# Substitutions in a minibinder designed against thioredoxin

The target was thioredoxin from *Parachlamydia acanthamoebae*.

Target sequence: MNYKNYFSALFLLLSAACFANEDIKTNSENSSKVFYLEEKLVSKEISVDELNDENFSSKIEEGYVLVDFFAPWCGPCRSFGPIFVKVAQDMQGIATFYKLNVDKASKTTSEYQVKSIPTIVLFRDGKEISRHVGSLTEEGLKEFVESNL

Starting binder sequence: DIEELKKKYKKNPKKLREIFKKHFGDNPEMYEEVSKLPDEEFVEKIFEILEKMKKYGNLNEDFYEDLKKKINQ

A model of the two together, with the target as the first chain:
């Protein structure tokens, strides 16, 4: 794992070369700040992407895809969101997790006849194979996905 | 009656803002966007949200009851 910092520094050096090839500044404070910022950016990349009416079909097209239908004003949805993200991290490589705001994606919400939220819909290769209405515990959500693999 | 409440809060948007902040002030994703609206748009948006809550079976009863209770205060 010593090479994680090396690879991060190499990536930034290549970026600097693209902008200016004169000067690689050897400021240790800047290096520490860059590493810290990169670590923060990496941890934030573990968020769940939001789908819309335009990209929904393409994003569910292949593999196992799970979609959380939600709205910001929905209390149970807000409580479930962190659970959905945690399980998405735990099941990376097994299924792809997305969320969909029913206020912004009304055509998709209507197409799948989502009548209450949160609703979690599981797709395989673009076709719905199962759904759960209401929130789930972390263990319940893992079981929901695993029982349908 | 949601339409009747809406008509009354159009005349008192400040009270509606107070009640909204009480119930949704800790929801920054929603509160920041909605709270910035001018009074007329704010009232329209709040009652749109109430209708959506009702449509999806997620009516916030505490918020709705507070609106009914405080309209004459």
């Amino acid at each position: 794992m010593n090479y994680k910092n090396y690879f991060s520094a190499l990536f930034l050096l290549l970026s600097a070369a693209c902008f200016a090839n004169e000067d690689i500044k050897t400021n240790s404070e800047n290096s520490s700040k860059v590493f810290y910022l990169e670590e923060k950016l990496v941890s934030k990349e573990i968020s769940v992407d939001e789908l819309n009416d335009e990209n929904f079909s393409s994003k569910i097209e292949e593999g196992y895809v799970l979609v959380d239908f939600f709205a910001p004003w929905c209390g149970p949805c807000r409580s479930f969101g962190p659970i959905f993200v945690k399980v998405a991290q735990d099941m990376q490589g097994i299924a792809t997790f997305y969320k969909l705001n029913v206020d912004k994606a009304s055509k998709t919400t209507s197409e799948y006849q989502v009548k209450s939220i949160p609703t979690i819909v599981l797709f395989r290769d673009g076709k719905e194979i199962s759904r759960h209405v209401g929130s789930l515990t972390e263990e319940g959500l893992k079981e929901f996905v695993e029982s349908n693999l | 009656d949601i339409e009747e409440l809406k008509k009354k809060y159009k005349k008192n948007p400040k009270k509606l803002r107070e009640i909204f902040k009480k119930h949704f002030g800790d929801n920054p994703e929603m509160y920041e966007e909605v709270s910035k609206l001018p009074d007329e748009e704010f009232v329209e948006k709040i009652f749109e949200i109430l209708e959506k809550m009702k449509k999806y079976g997620n009516l916030n009863e505490d918020f709705y009851e507070d609106l009914k209770k405080k309209i004459n205060q």

All structures and effects on binding described here were predicted by computation, and none was measured.

## Y to E at position 56

With Y to E at position 56 in place, predicted binding was far weaker than for the parent, here the starting design. From the binder's fourth helix, Y56 had rested against the target's W73, V102, K115, S116 and I117. The mutant could not be placed reliably, probably because a charged side chain suited this largely nonpolar patch poorly. Tyrosine was retained.

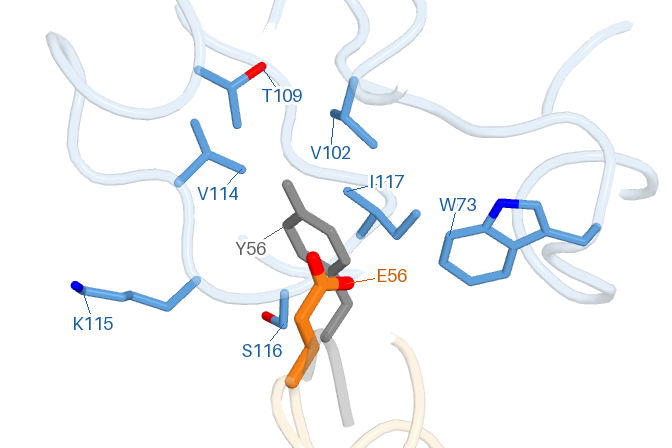
Y to E at position 56, overlaid on the parent's pose, with the old side chain gray, the new one orange and target residues, including W73, V102 and I117, blue. Dashes in these pictures mark polar contacts in a single prediction; some don't hold up in repeat predictions, and the text doesn't count them.

## M to L at position 30

Following M to L at position 30, the complex showed improved predicted binding, and the mutant became the parent. In the third helix, M30 had lain against the target's P72 and W73. Leucine kept the W73 contact, while binder E29 settled against P72, near the target's like-charged E50. The less flexible leucine may have offered W73 a better-defined nonpolar surface.

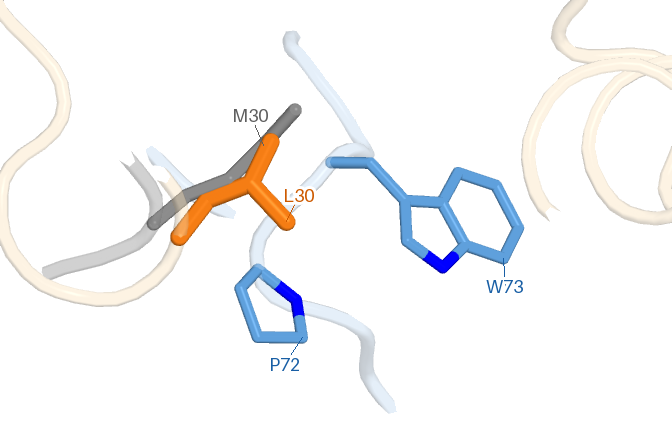
M to L at position 30, beside target residues P72 and W73.

## M to Y at position 53 and Y to Q at position 56

The binder was modified by M to Y at position 53 and Y to Q at position 56, and its predicted affinity fell sharply. Both original residues had met the target's W73 from the fourth helix, and no dependable complex emerged without them. Losing the ring at 56 was a plausible cause, although crowding at 53 could not be excluded. Neither substitution was kept.

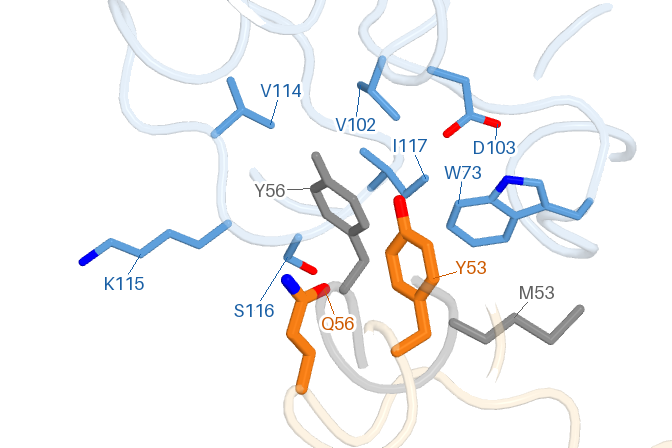
M to Y at position 53 and Y to Q at position 56, overlaid on the parent's pose near target residues W73, V102, D103 and I117.

## K to Y at position 55

Against the target, K to Y at position 55 made for a better predicted binder, which became the parent. Lysine and tyrosine alike only grazed the target's K115 from the fourth helix, so the contacts did not explain the gain. Removing a positive charge near K115 may have eased repulsion.

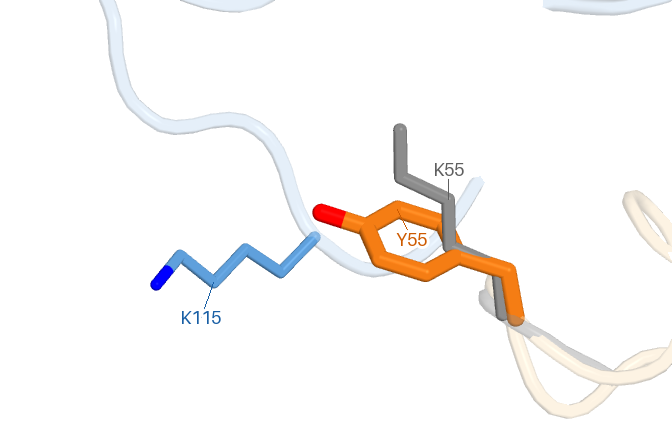
K to Y at position 55, beside target residue K115.

## K to N at position 70

For K to N at position 70, computed affinity stayed roughly level with the parent's. Neither residue made lasting contact with the target from this site in the fifth helix, and the substitution was not adopted.

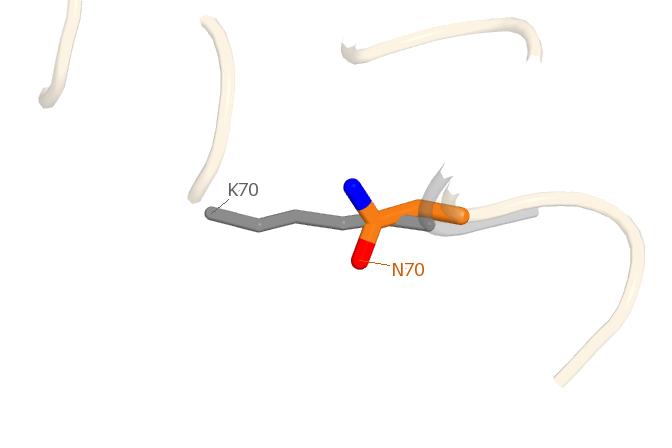
K to N at position 70, with no target residue near enough to draw.

## K to F at position 6

The mutant carrying K to F at position 6 was predicted to come out about level with the parent. This first-helix site lay away from the target, leaving the new ring no partner across the interface. Lysine was retained.

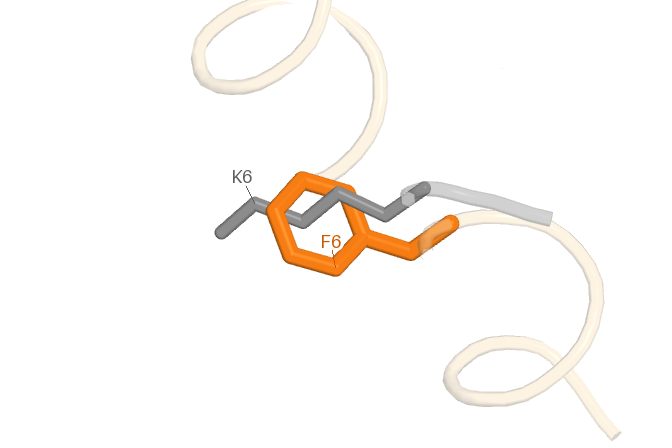
K to F at position 6, with no target residue within drawing range.

## L to I at position 30 and Y to W at position 56

With L to I at position 30 and Y to W at position 56 in place, modelled binding was far weaker than for the parent. In the parent, L30 touched the target's P72 and W73; isoleucine reached only W73, and binder E29 also lost P72. Tryptophan kept the tyrosine's partners and added the target's T109 and V114, so broader contact did not ensure a better result. Either altered shape might have fitted poorly, but their effects could not be separated. Both were discarded.

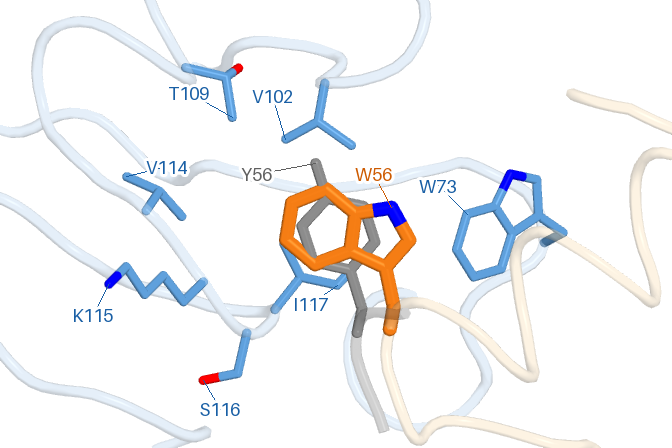
Y to W at position 56, among target residues including W73, T109, V114 and I117.

## E to D at position 48

Following E to D at position 48, predicted binding was essentially unchanged. Although it lay in the fourth helix, neither residue engaged the target steadily, and the shorter side chain preserved the charge. The parent was kept.

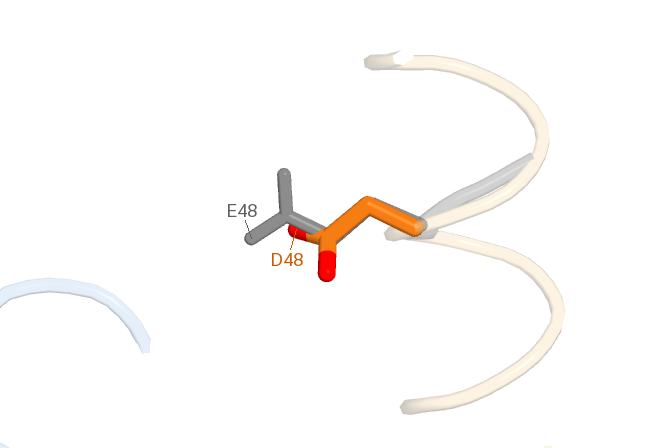
E to D at position 48, with no target residue close enough to show.

## K to E at position 69

When the binder was modified by K to E at position 69, its computed affinity held about steady. This fifth-helix site had no persistent target contact before or after, which probably explained why reversing its charge mattered little. The substitution was not carried forward.

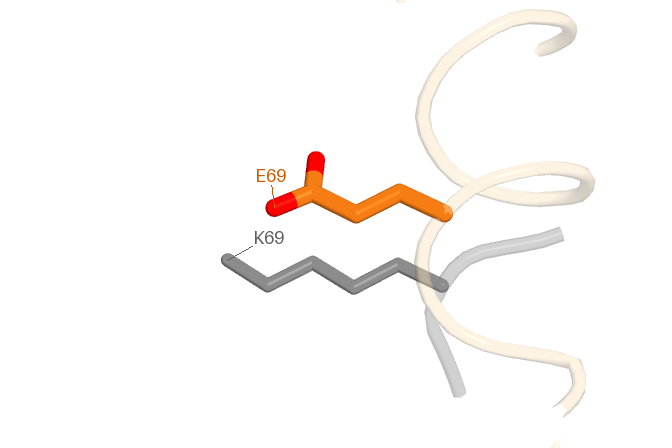
K to E at position 69, with no target residue near enough to appear.

## K to F at position 52

Substituting K to F at position 52 made for a much worse predicted binder. From the fourth helix, K52 had both leaned on the target's W73 and formed a salt bridge with its D103. Phenylalanine still touched both but could not pair with the carboxylate, suggesting that the charge mattered beyond simple packing. Lysine stayed.

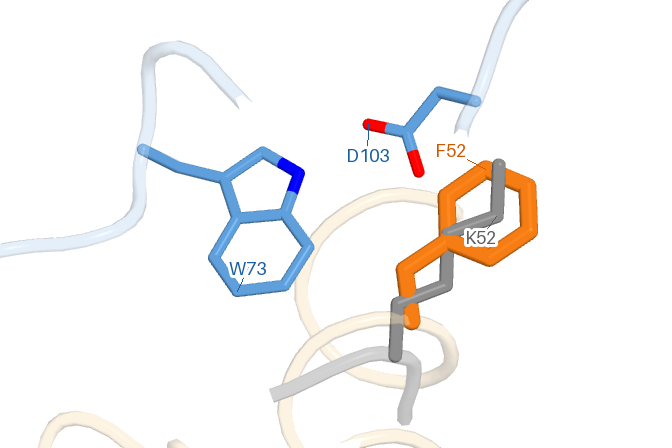
K to F at position 52, beside target residues W73 and D103.

## E to Y at position 29

For E to Y at position 29, expected affinity sank below the parent's. In the third helix, E29 had rested on the target's P72 despite the nearby negative charge of target E50. Tyrosine removed that like-charge pairing but made no stable contact, so the lost packing may have outweighed any electrostatic relief. The mutant was set aside.

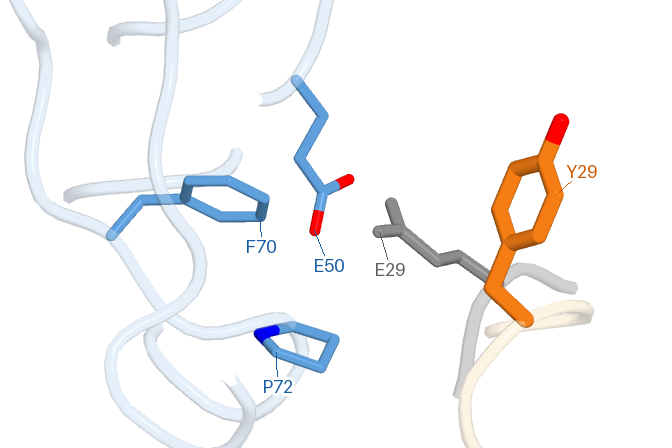
E to Y at position 29, with target residues E50, F70 and P72.

## N to F at position 58

The mutant carrying N to F at position 58 was predicted to come out far behind the parent. The binder's loop residue N58, hydrogen-bonded to the backbone of target I117 in the starting design, now only brushed W73, C74, P76 and I117. Phenylalanine pressed against these residues, but binder D26 lost its salt bridge to target R78, and binder E29 left target P72. The bulky ring may have shifted the binder at the expense of those contacts, and it was not kept.

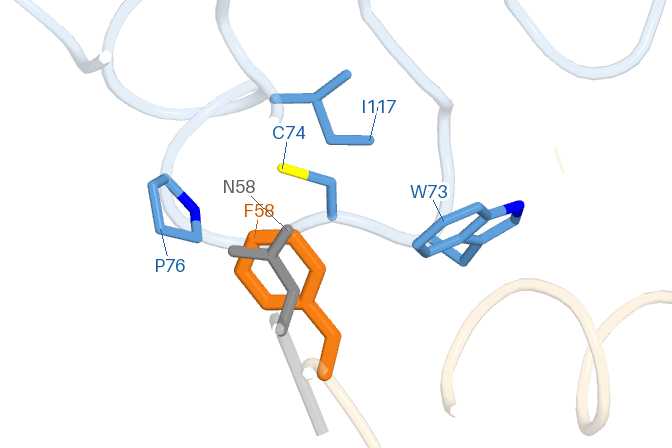
N to F at position 58, among target residues W73, C74, P76 and I117.

## N to E at position 27

With N to E at position 27 in place, predicted binding was weaker than for the parent. From a binder loop, N27 had hydrogen-bonded to the backbone of target P72 and lain against R78. Glutamate, which cannot donate such a bond, formed a salt bridge with R78 instead. Meanwhile binder D26 lost its backbone hydrogen bond to R78, and binder E29 its contact with P72. The new charge pair apparently did not repay these losses, and asparagine remained.

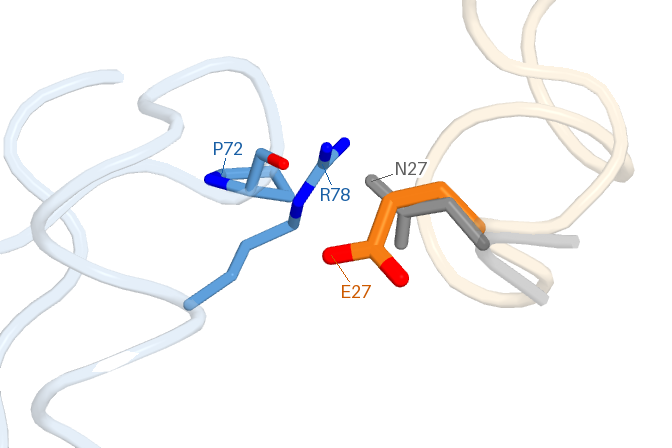
N to E at position 27, beside target residues P72 and R78.

## Y to L at position 55 and Y to K at position 56

Following Y to L at position 55 and Y to K at position 56, predicted binding was severely impaired, and no reliable arrangement of the complex was found. Binder Y55 had merely skimmed the target's K115, whereas Y56 had covered the patch around W73 and I117. This made position 56 the likelier cause, although neither substitution was tried alone. Both tyrosines were retained.

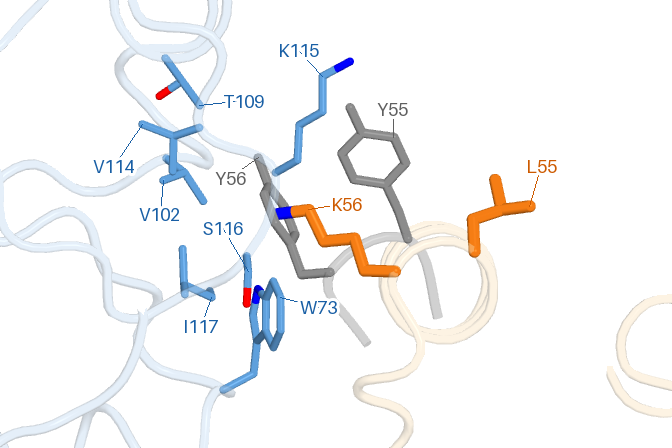
Y to L at position 55 and Y to K at position 56, overlaid on the parent's pose near target residues W73, K115 and I117.

## E to D at position 48 and N to V at position 58

The binder was modified by E to D at position 48 and N to V at position 58, and its predicted affinity rose. D48 made no steady target contact, whereas valine turned the asparagine's glancing contacts into packing against the target's W73, C74, P76 and I117. Binder K52 ceased to pack against target D103 but kept the salt bridge. Because the substitution at 48 had been neutral alone in the same parent, valine probably supplied the gain, fitting this nonpolar patch without phenylalanine's bulk. Both substitutions passed into the new parent.

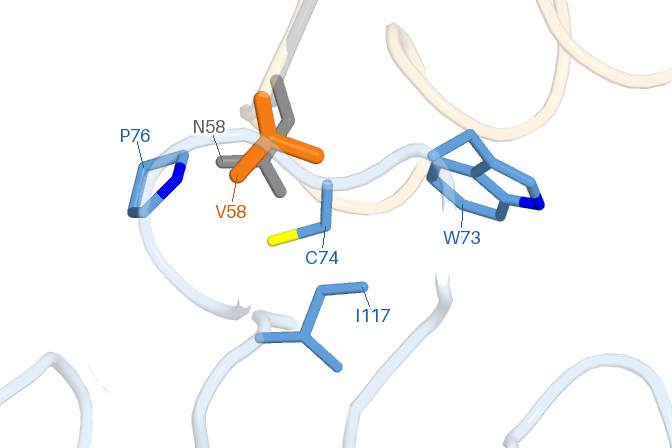
N to V at position 58, among target residues W73, C74, P76 and I117.

## E to I at position 29

Against the target, E to I at position 29 made for a far worse predicted binder. The parent's E29 had contacted target P72, but the mutant had no trustworthy placement. Together with the tyrosine result, this suggested that the site disfavored large hydrophobic side chains, though the contacts did not reveal why. Glutamate was kept.

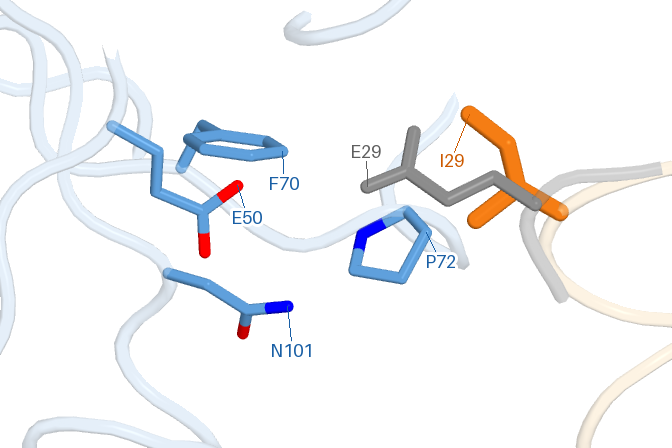
E to I at position 29, overlaid on the parent's pose near target residues E50, F70, P72 and N101.

## K to Y at position 52

For K to Y at position 52, computed affinity sank far below the parent's, and the mutant's position on the target was uncertain. Like phenylalanine, tyrosine lacked the charge with which K52 had paired with target D103 while lying against W73. This again pointed to the salt bridge, although ring bulk could also have harmed both mutants. The parent was unchanged.

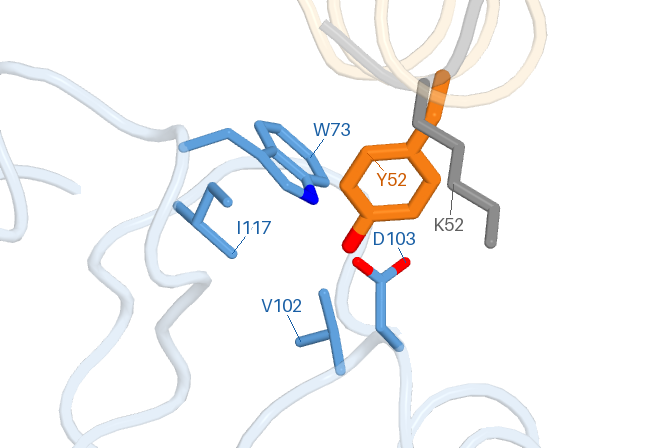
K to Y at position 52, overlaid on the parent's pose near target residues W73, V102, D103 and I117.

## Y to R at position 56

The mutant carrying Y to R at position 56 was expected to come out far behind the parent, and it yielded no convincing complex. Arginine presumably could not reproduce the ring's fit against the target's W73, V102 and I117. Since glutamate had also fared badly, the lost tyrosine seemed to matter more than the sign of the new charge. The substitution was rejected.

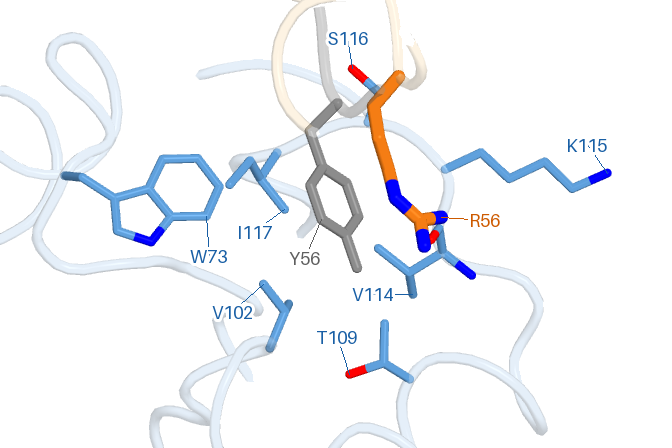
Y to R at position 56, overlaid on the parent's pose near target residues W73, V102, K115 and I117.

## The resulting design and what the predictions favored

The best design combined M to L at position 30, E to D at position 48, K to Y at position 55 and N to V at position 58. Its predicted binding was far better than that of the starting design, and its interface was modelled with confidence.

Final binder sequence: DIEELKKKYKKNPKKLREIFKKHFGDNPELYEEVSKLPDEEFVEKIFDILEKMKYYGVLNEDFYEDLKKKINQ

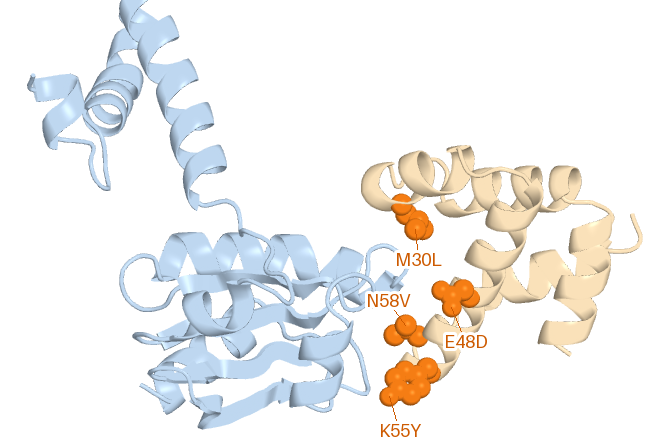
The whole final complex, with the target pale blue, the binder pale orange and the side chains that differ from the start as orange spheres.

The predictions favored a binder that surrounded the target's W73, here with L30, I49, K52, M53, Y56 and V58. They preferred leucine to methionine at position 30, and compact, nonpolar valine to asparagine or phenylalanine at 58. Tyrosine at 56 appeared central, since every mutant lacking it fared far worse. I49 was never varied and M53 never varied alone, so their requirements remained open.

Around this core, the predictions favored binder K52 paired with target D103, binder N27 hydrogen-bonded to the backbone of target P72, and binder E29 resting on that proline. Tyrosine was preferred to lysine at 55, while the substitutions tried at 6, 48, 69 and 70 made little difference. The changes to avoid were a charge at 56, an aromatic ring at 52 or 58, a large hydrophobic residue at 29 and glutamate at 27, even where they offered new local contacts.